# A minibinder against a Chloroflexota histidine kinase domain protein

A glycine, the one residue with no side chain, sits in a helix at this binding site, among polar and aliphatic neighbours. The target is a Chloroflexota protein containing a signal transduction histidine kinase dimerisation/phosphoacceptor domain, and the binder was a helical minibinder of 92 residues. All structures and binding effects here were computed rather than measured, so they may be mistaken.

Target sequence: MDVTSEIDKLAKCTAELKILAQDDLQRHDLDLIAASIQKFRLNWAERLPPETITPQDRDFLVHKLRTPFNTIVGLSQPGIIEGYQGLDDTQTALYNQIYLTGLAILDYVKSIYTIL

Starting binder: SRKLRETAERIFKKLWKMVEKAGVDNDQLWQALDIAEAALEEGKVFFKAVHKVLNMLERASKDDPLLADVLREVKAAKKEVKELEREYKASQ

Backbone model:
């Protein structure tokens, strides 16, 4: 997986949703998603390769790489977005793209760091 | 407000520790707690956002007997935040 390309897709979808959003809670949540995307970019750039990680460092690195996706995935899932006012089919499609891409990146990170 | 931020910080720190001690593998609980942490880190705390996170925690915990203490604390937190919101609106 090209993680940088996939995270760029999340950032693009998030930016498009910020333009479309009409609900204050939706805008607030999109700001959290955007901040989490940037946090992941930094943590991904500073990551240790799987072959160099000591057991002591592994839990910390896994936490730093995984935590942003709890926010991204948690705020984009279908049962959560239904609460926004003015949500339309275009916005729903963008959220679904964030949700599925976020899950795919998270699953990939779990796989390369042997997270069961 | 500053009072809501301080209340939310205390509530979610306590809930975080309780969920850690429970040791339950529940992705929805951690999603809600990490959303709360992200909101606190970004200084973006308002009543609707806090209510949303507490509702997510309640939904995630309500049917698991291993999370009964967590659910009780979530319900107490919801009551406290509703009281704070009433006081805030009365002061406007």
């Amino acid at each position: 997986m090209d993680v940088t390309s996939e995270i760029d897709k999340l950032a693009k979808c998030t930016a498009e949703l910020k333009i479309l959003a009409q609900d204050d809670l939706q805008r607030h949540d999109l700001d959290l998603i955007a901040a989490s995307i940037q946090k992941f970019r930094l943590n991904w750039a500073e990551r240790l390769p799987p072959e160099t990680i000591t057991p002591q460092d592994r839990d910390f690195l896994v936490h730093k790489l995984r935590t942003p996706f709890n926010t991204i995935v948690g705020l984009s899932q279908p049962g959560i977005i239904e609460g926004y006012q003015g949500l339309d089919d275009t916005q729903t499609a963008l959220y679904n793209q964030i949700y599925l891409t976020g899950l795919a990146i998270l699953d990939y990170v779990k796989s390369i760091y042997t997270i069961l | 407000s500053r009072k809501l931020r301080e209340t939310a910080e205390r509530i979610f720190k306590k809930l975080w520790k309780m969920v850690e001690k429970a040791g339950v593998d529940n992705d929805q609980l951690w999603q809600a707690l990490d959303i709360a942490e992200a909101a606190l880190e970004e200084g973006k705390v308002f009543f609707k956002a806090v209510h949303k996170v507490l509702n997510m925690l309640e939904r995630a915990s309500k049917d698991d007997p291993l999370l009964a203490d967590v659910l009780r604390e979530v319900k107490a937190a919801k009551k406290e935040v509703k009281e704070l919101e009433r006081e805030y609106k009365a002061s406007q």

Each design was made from, and compared with, the best one so far, called the parent. Edits always refer to the binder.

## A76K

A76K was predicted to be harmless, with about the same computed binding as the parent. The position lay in the binder's fourth helix, where neither alanine nor lysine made lasting contact with the target. The added charge presumably had nothing to engage, and the edit was not kept.

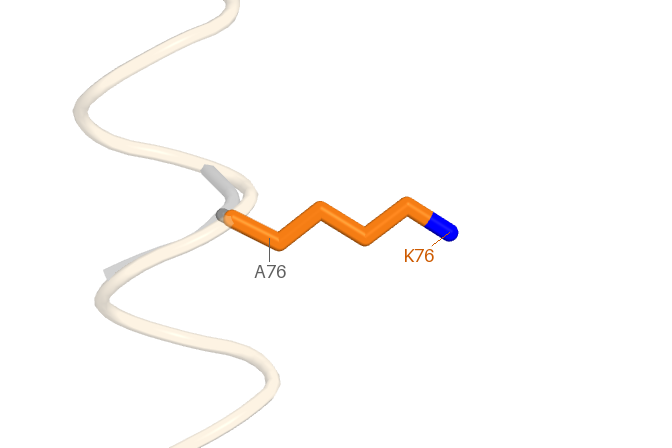
A76K, with no target residue near enough to draw; close-ups show the old side chain in gray, the new one in orange and target residues in blue. Here and below, any dashes link polar atoms that lie close in one sampled model; the discussion ignores those that don't recur across predictions.

## K52L

With K52L, computed binding went down sharply. In the parent, this third-helix lysine formed a salt bridge with target D29 and a hydrogen bond to target Y84. Leucine can make neither, which probably explains why the variant could not be placed reliably on the target.

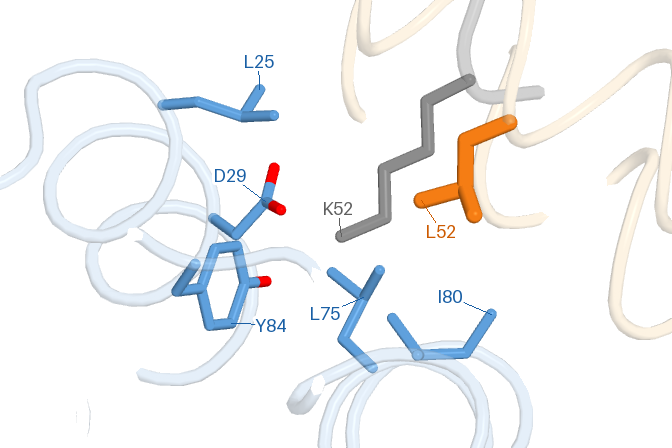
K52L with target L25, D29, L75, I80 and Y84.

## Q31A

The Q31A design was expected to be a much weaker binder. The glutamine, in the second helix, had rested against target N70 and G74 and hydrogen-bonded to target Q77. A glycine leaves room on a helix surface for a partner's side chain, and alanine was probably too short to fill it. No dependable binding arrangement emerged.

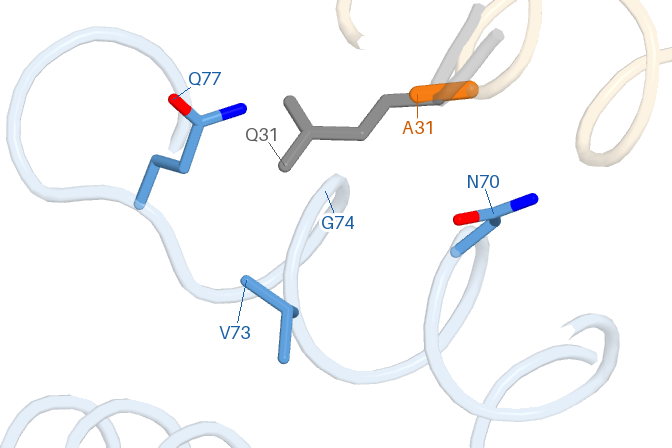
Q31A with target N70, V73, G74 and Q77.

## R59L

R59L made the modelled interface deteriorate severely. The third-helix arginine had only grazed target I80, yet with leucine there the placement of the binder became uncertain. So slight a contact does not explain so large a loss.

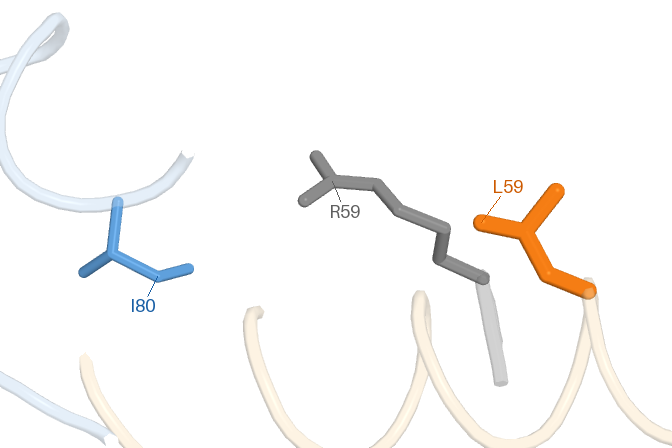
R59L near target I80, with the variant overlaid on the parent's pose.

## K44R and K52T

Together, K44R and K52T were predicted to be very harmful. Binder K44, in the loop between the second and third helices, had lain against target H28 and D31, with a backbone hydrogen bond to the former and a salt bridge to the latter. Arginine preserved that charge, whereas threonine at 52 was neutral and probably too short to reach target D29 and Y84. The complex was no longer modelled with confidence. The loss of K52 was a plausible cause, though the edits were not separated.

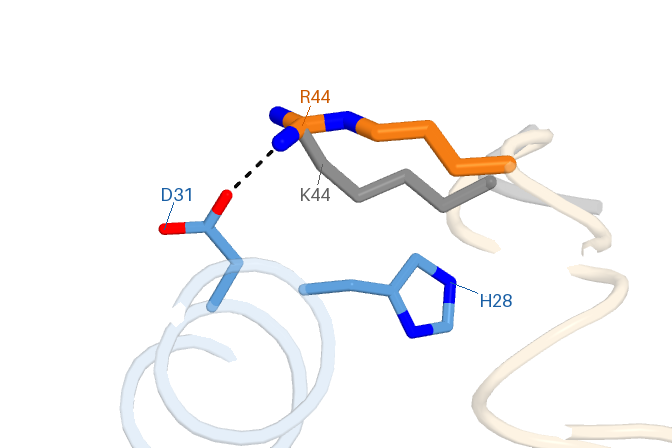
K44R with target H28 and D31.

## I35S

The I35S design was predicted to bind far more weakly. From the second helix, the isoleucine had fitted against target T71, G74 and L75. A small, polar serine would leave this largely nonpolar patch poorly covered, a likely reason that no convincing complex was found.

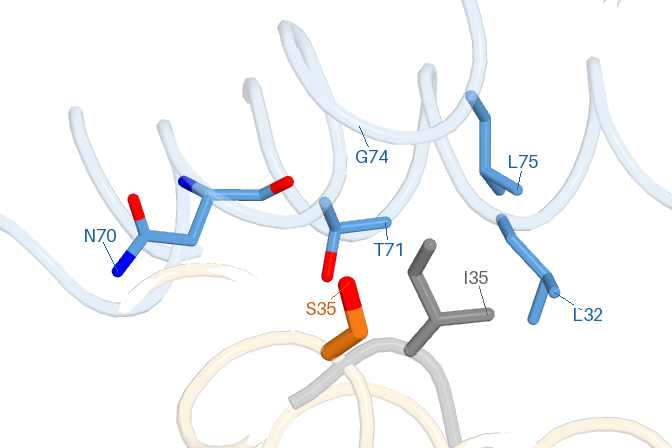
I35S with target L32, N70, T71, G74 and L75.

## E41S

Computed binding went down with E41S. The second-helix glutamate had formed a salt bridge with target K39, and serine made no persistent contact in its place. Binder E42 also lost touch with target A35, and binder K44 lost its salt bridge to target D31. The long acidic side chain may therefore have helped to seat its neighbours.

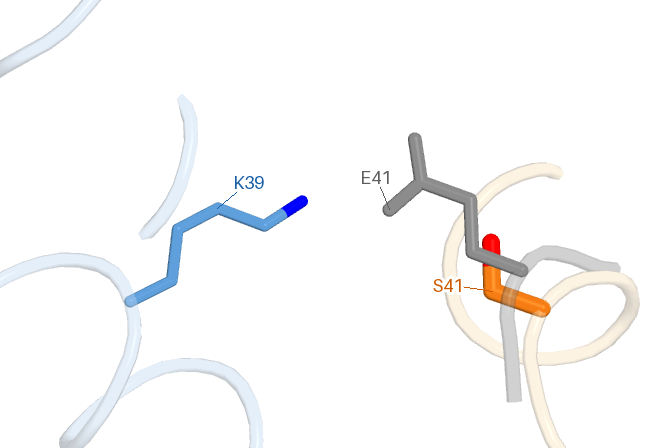
E41S with target K39.

## D34T

D34T was predicted to be helpful. The aspartate, in the second helix, had touched target T67 and N70 and hydrogen-bonded to N70. Threonine kept both the contact and the hydrogen bond with N70 but gave up T67, while binder E42 came away from target A35. The contacts offered no clear reason for the gain. This design became the parent.

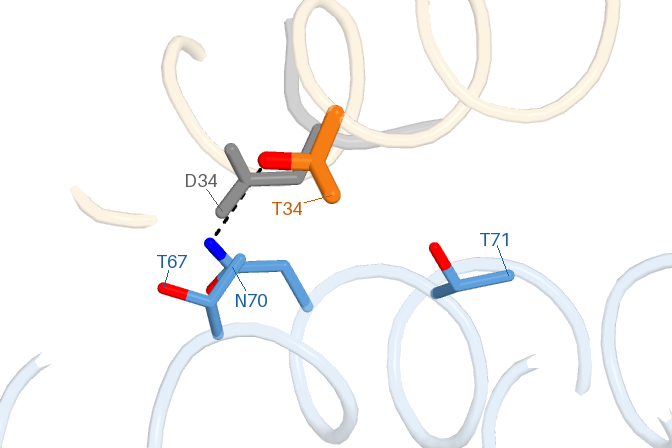
D34T with target T67, N70 and T71.

## K44E and F46H

Combining K44E with F46H caused the modelled interface to deteriorate badly. In this parent, binder K44 only brushed target H28, while F46, in the same loop, lay against target L25 and H28. Glutamate brought negative charge near target D31, and histidine made the ring at 46 more polar. Either could have contributed to the failure to find a reliable pose.

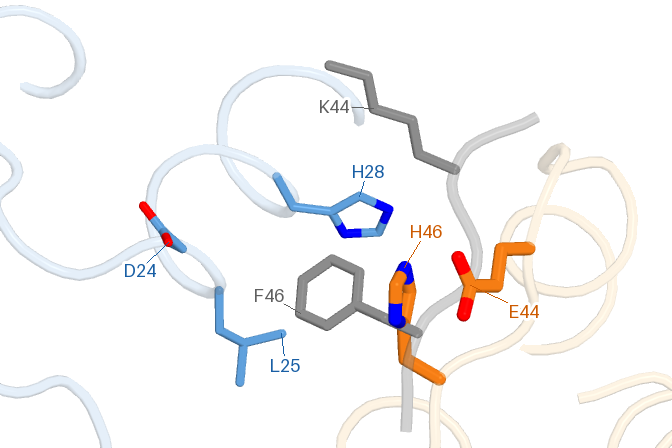
F46H and K44E with target D24, L25 and H28.

## E41N and F46Y

The design carrying E41N and F46Y was expected to be a far weaker binder. Asparagine removed the charge that had paired with target K39, and tyrosine added a hydroxyl to the ring that had met target L25 and H28. The binder had no well-defined position, and this design alone could not apportion the blame.

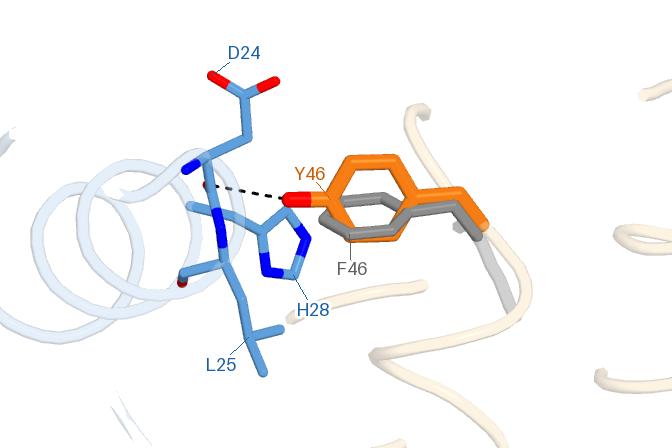
F46Y, from the design that also carried E41N, with target D24, L25 and H28.

## F46Y

On its own, F46Y sent computed binding steeply down. Tyrosine still lay against target H28 but lost the phenylalanine's contact with target L25. The hydroxyl may have been hard to accommodate there. This edit could thus have accounted for the preceding result without E41N.

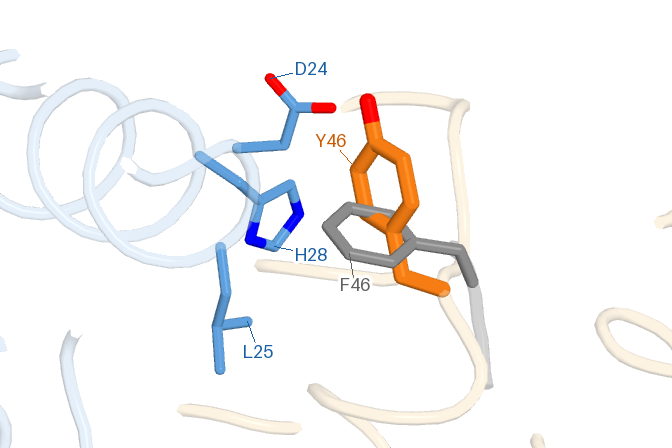
F46Y with target D24, L25 and H28.

## A39D and E41M

A39D with E41M was predicted to be highly harmful. Both lay in the second helix, where binder A39 had nestled against target L32 and binder E41 had paired with target K39. The edits put a charge beside a leucine and took one away from a salt bridge. Both changes looked chemically unfavorable, and the model settled on no trustworthy complex.

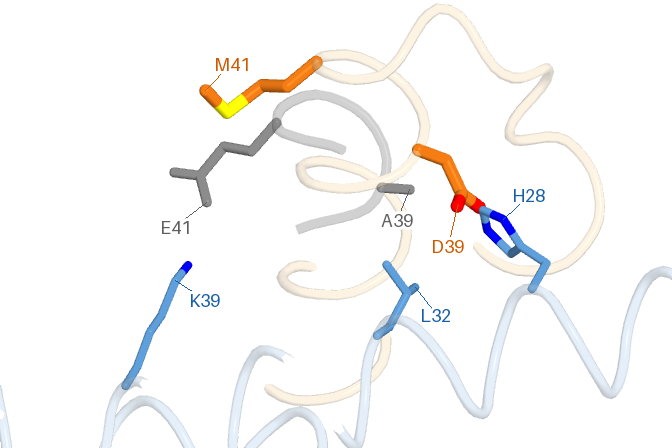
E41M and A39D with target H28, L32 and K39, with the variant overlaid on the parent's pose.

## A49D and R59E

With A49D and R59E, the design was predicted to bind much more weakly. These third-helix residues had made only glancing contacts, A49 with target L25 and H28, and R59 with target I80. The new acids would sit near nonpolar side chains and might also have been repelled by the target's nearby aspartates. The binding arrangement became uncertain, and neither edit could be singled out.

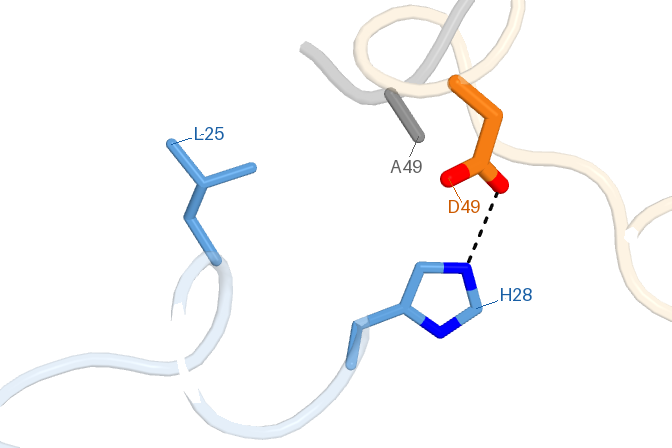
A49D with target L25 and H28.

## F46L

The modelled interface deteriorated with F46L. Leucine kept the loop's contact with target H28 but not with target L25. Hydrophobic character alone seemed insufficient, perhaps because a branched side chain could not reproduce the reach and flat face of the ring.

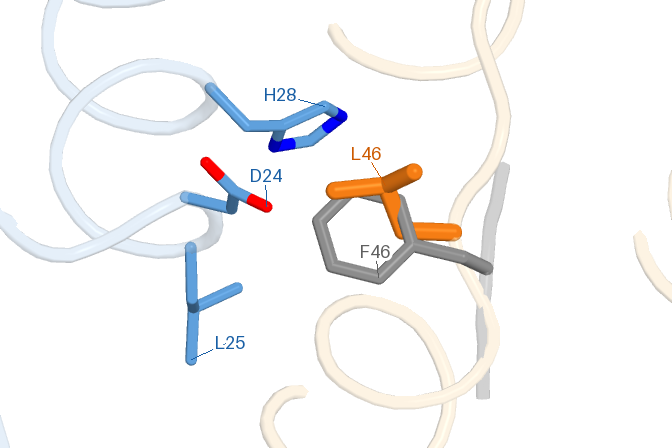
F46L with target D24, L25 and H28.

## F46S

F46S gave what was expected to be a weaker binder. Serine held on to neither target L25 nor H28, and new contacts from binder K44 to target D31 and L32 did not make up the difference. Since serine and leucine both cost less than tyrosine, an ill-fitting group here may have been worse than a missing one.

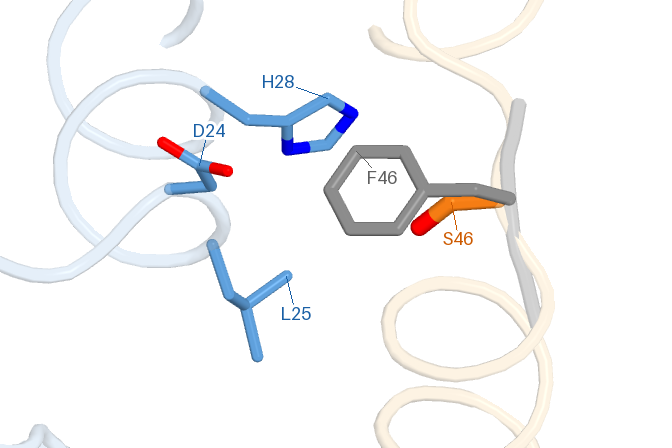
F46S with target D24, L25 and H28.

## W16R and Q31Y

When W16R and Q31Y were made together, the modelled interface improved. Position 16, in the first helix, had no regular contact with the target before or after. At 31, tyrosine kept the contacts with target N70 and G74, added target V73, and lay against target Q77 instead of hydrogen-bonding to it. Binder Q28 now supplied a hydrogen bond to Q77.

A broad ring plausibly covered the space over the glycine better, which would also fit the loss seen with alanine. Neither edit was tested alone, however, so the credit belonged to the pair. Both were carried forward, along with T34.

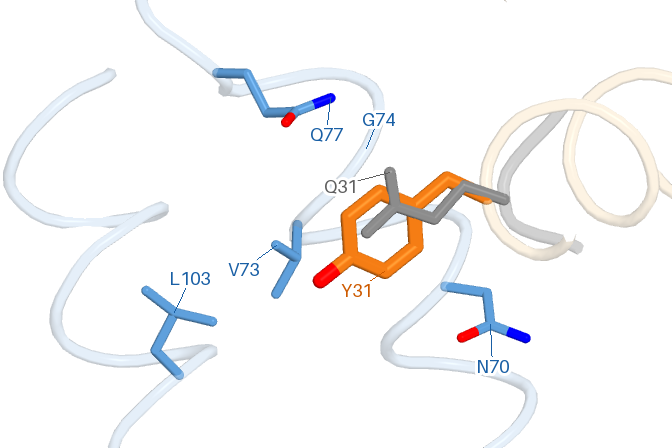
Q31Y with target N70, V73, G74, Q77 and L103.

## K44E and K52H

Computed binding fell with K44E and K52H. In this parent, binder K44 had its backbone hydrogen bond to target H28 and its salt bridge to target D31, but glutamate merely skimmed H28. Histidine at 52 touched target L25 and hydrogen-bonded to target D29, without the lysine's salt bridge or its bond to target Y84.

Elsewhere, binder R59 gained a hydrogen bond to the backbone of target G79, and binder K48 lost contact with target L25. Giving up both lysine-aspartate pairs probably outweighed the new contacts.

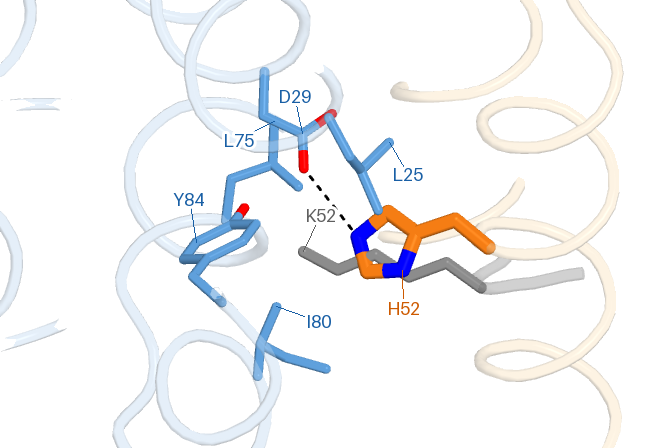
K52H with target L25, D29, L75, I80 and Y84.

## T34D

T34D, which restored the starting residue, was predicted to bind more tightly than its parent. Like threonine, aspartate touched and hydrogen-bonded to target N70. It also regained target T67 and made a backbone hydrogen bond with target T71, which the starting design had lacked. The preference at 34 had reversed, perhaps because the helix sat differently once R16 and Y31 were present. The edit was kept.

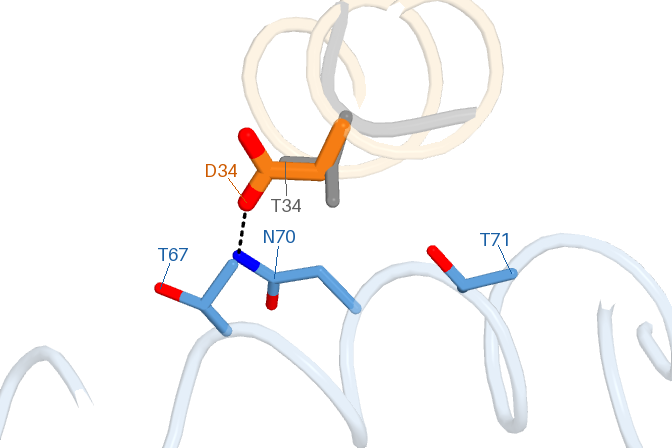
T34D with target T67, N70 and T71.

## The final design

The T34D design was the best overall. It differed from the start only by W16R and Q31Y, had a confidently modelled interface, and was expected to be a far stronger binder.

Final binder: SRKLRETAERIFKKLRKMVEKAGVDNDQLWYALDIAEAALEEGKVFFKAVHKVLNMLERASKDDPLLADVLREVKAAKKEVKELEREYKASQ

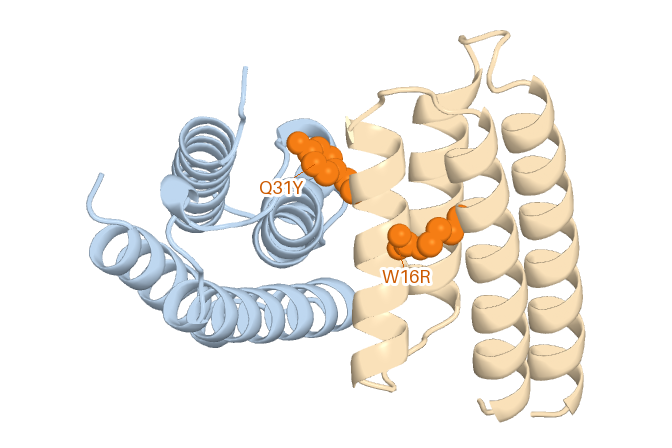
The final complex, with the target in pale blue, the binder in pale orange and the side chains that differ from the start as orange spheres.

## What the predictions favored

The predictions favored a binder whose second helix covered the surface around target G74. That meant hydrophobic I35 against target T71 and L75, and a large side chain at 31, with the best result coming from tyrosine alongside R16. Binder position 34 suited a short hydrogen-bonding partner for target N70, with aspartate preferred in the final context. Binder A39 and M56 supplied nonpolar contacts with target L32 and I80, and binder Q28 hydrogen-bonded to target Q77.

Around this core, the models favored complementary charges: binder K52 for target D29, binder E41 for target K39 and, less certainly, binder K44 for target D31. Phenylalanine was the best residue tried at 46, beside target H28, although its contact with target L25 was absent from the final model.

The changes to avoid, by these predictions, were shrinking binder residues 31 or 35, removing the paired charges, and replacing F46, especially with tyrosine. Acids at 39 or 49 were suspect, though tried only with other edits. Even the lightly engaged R59 appeared best left alone.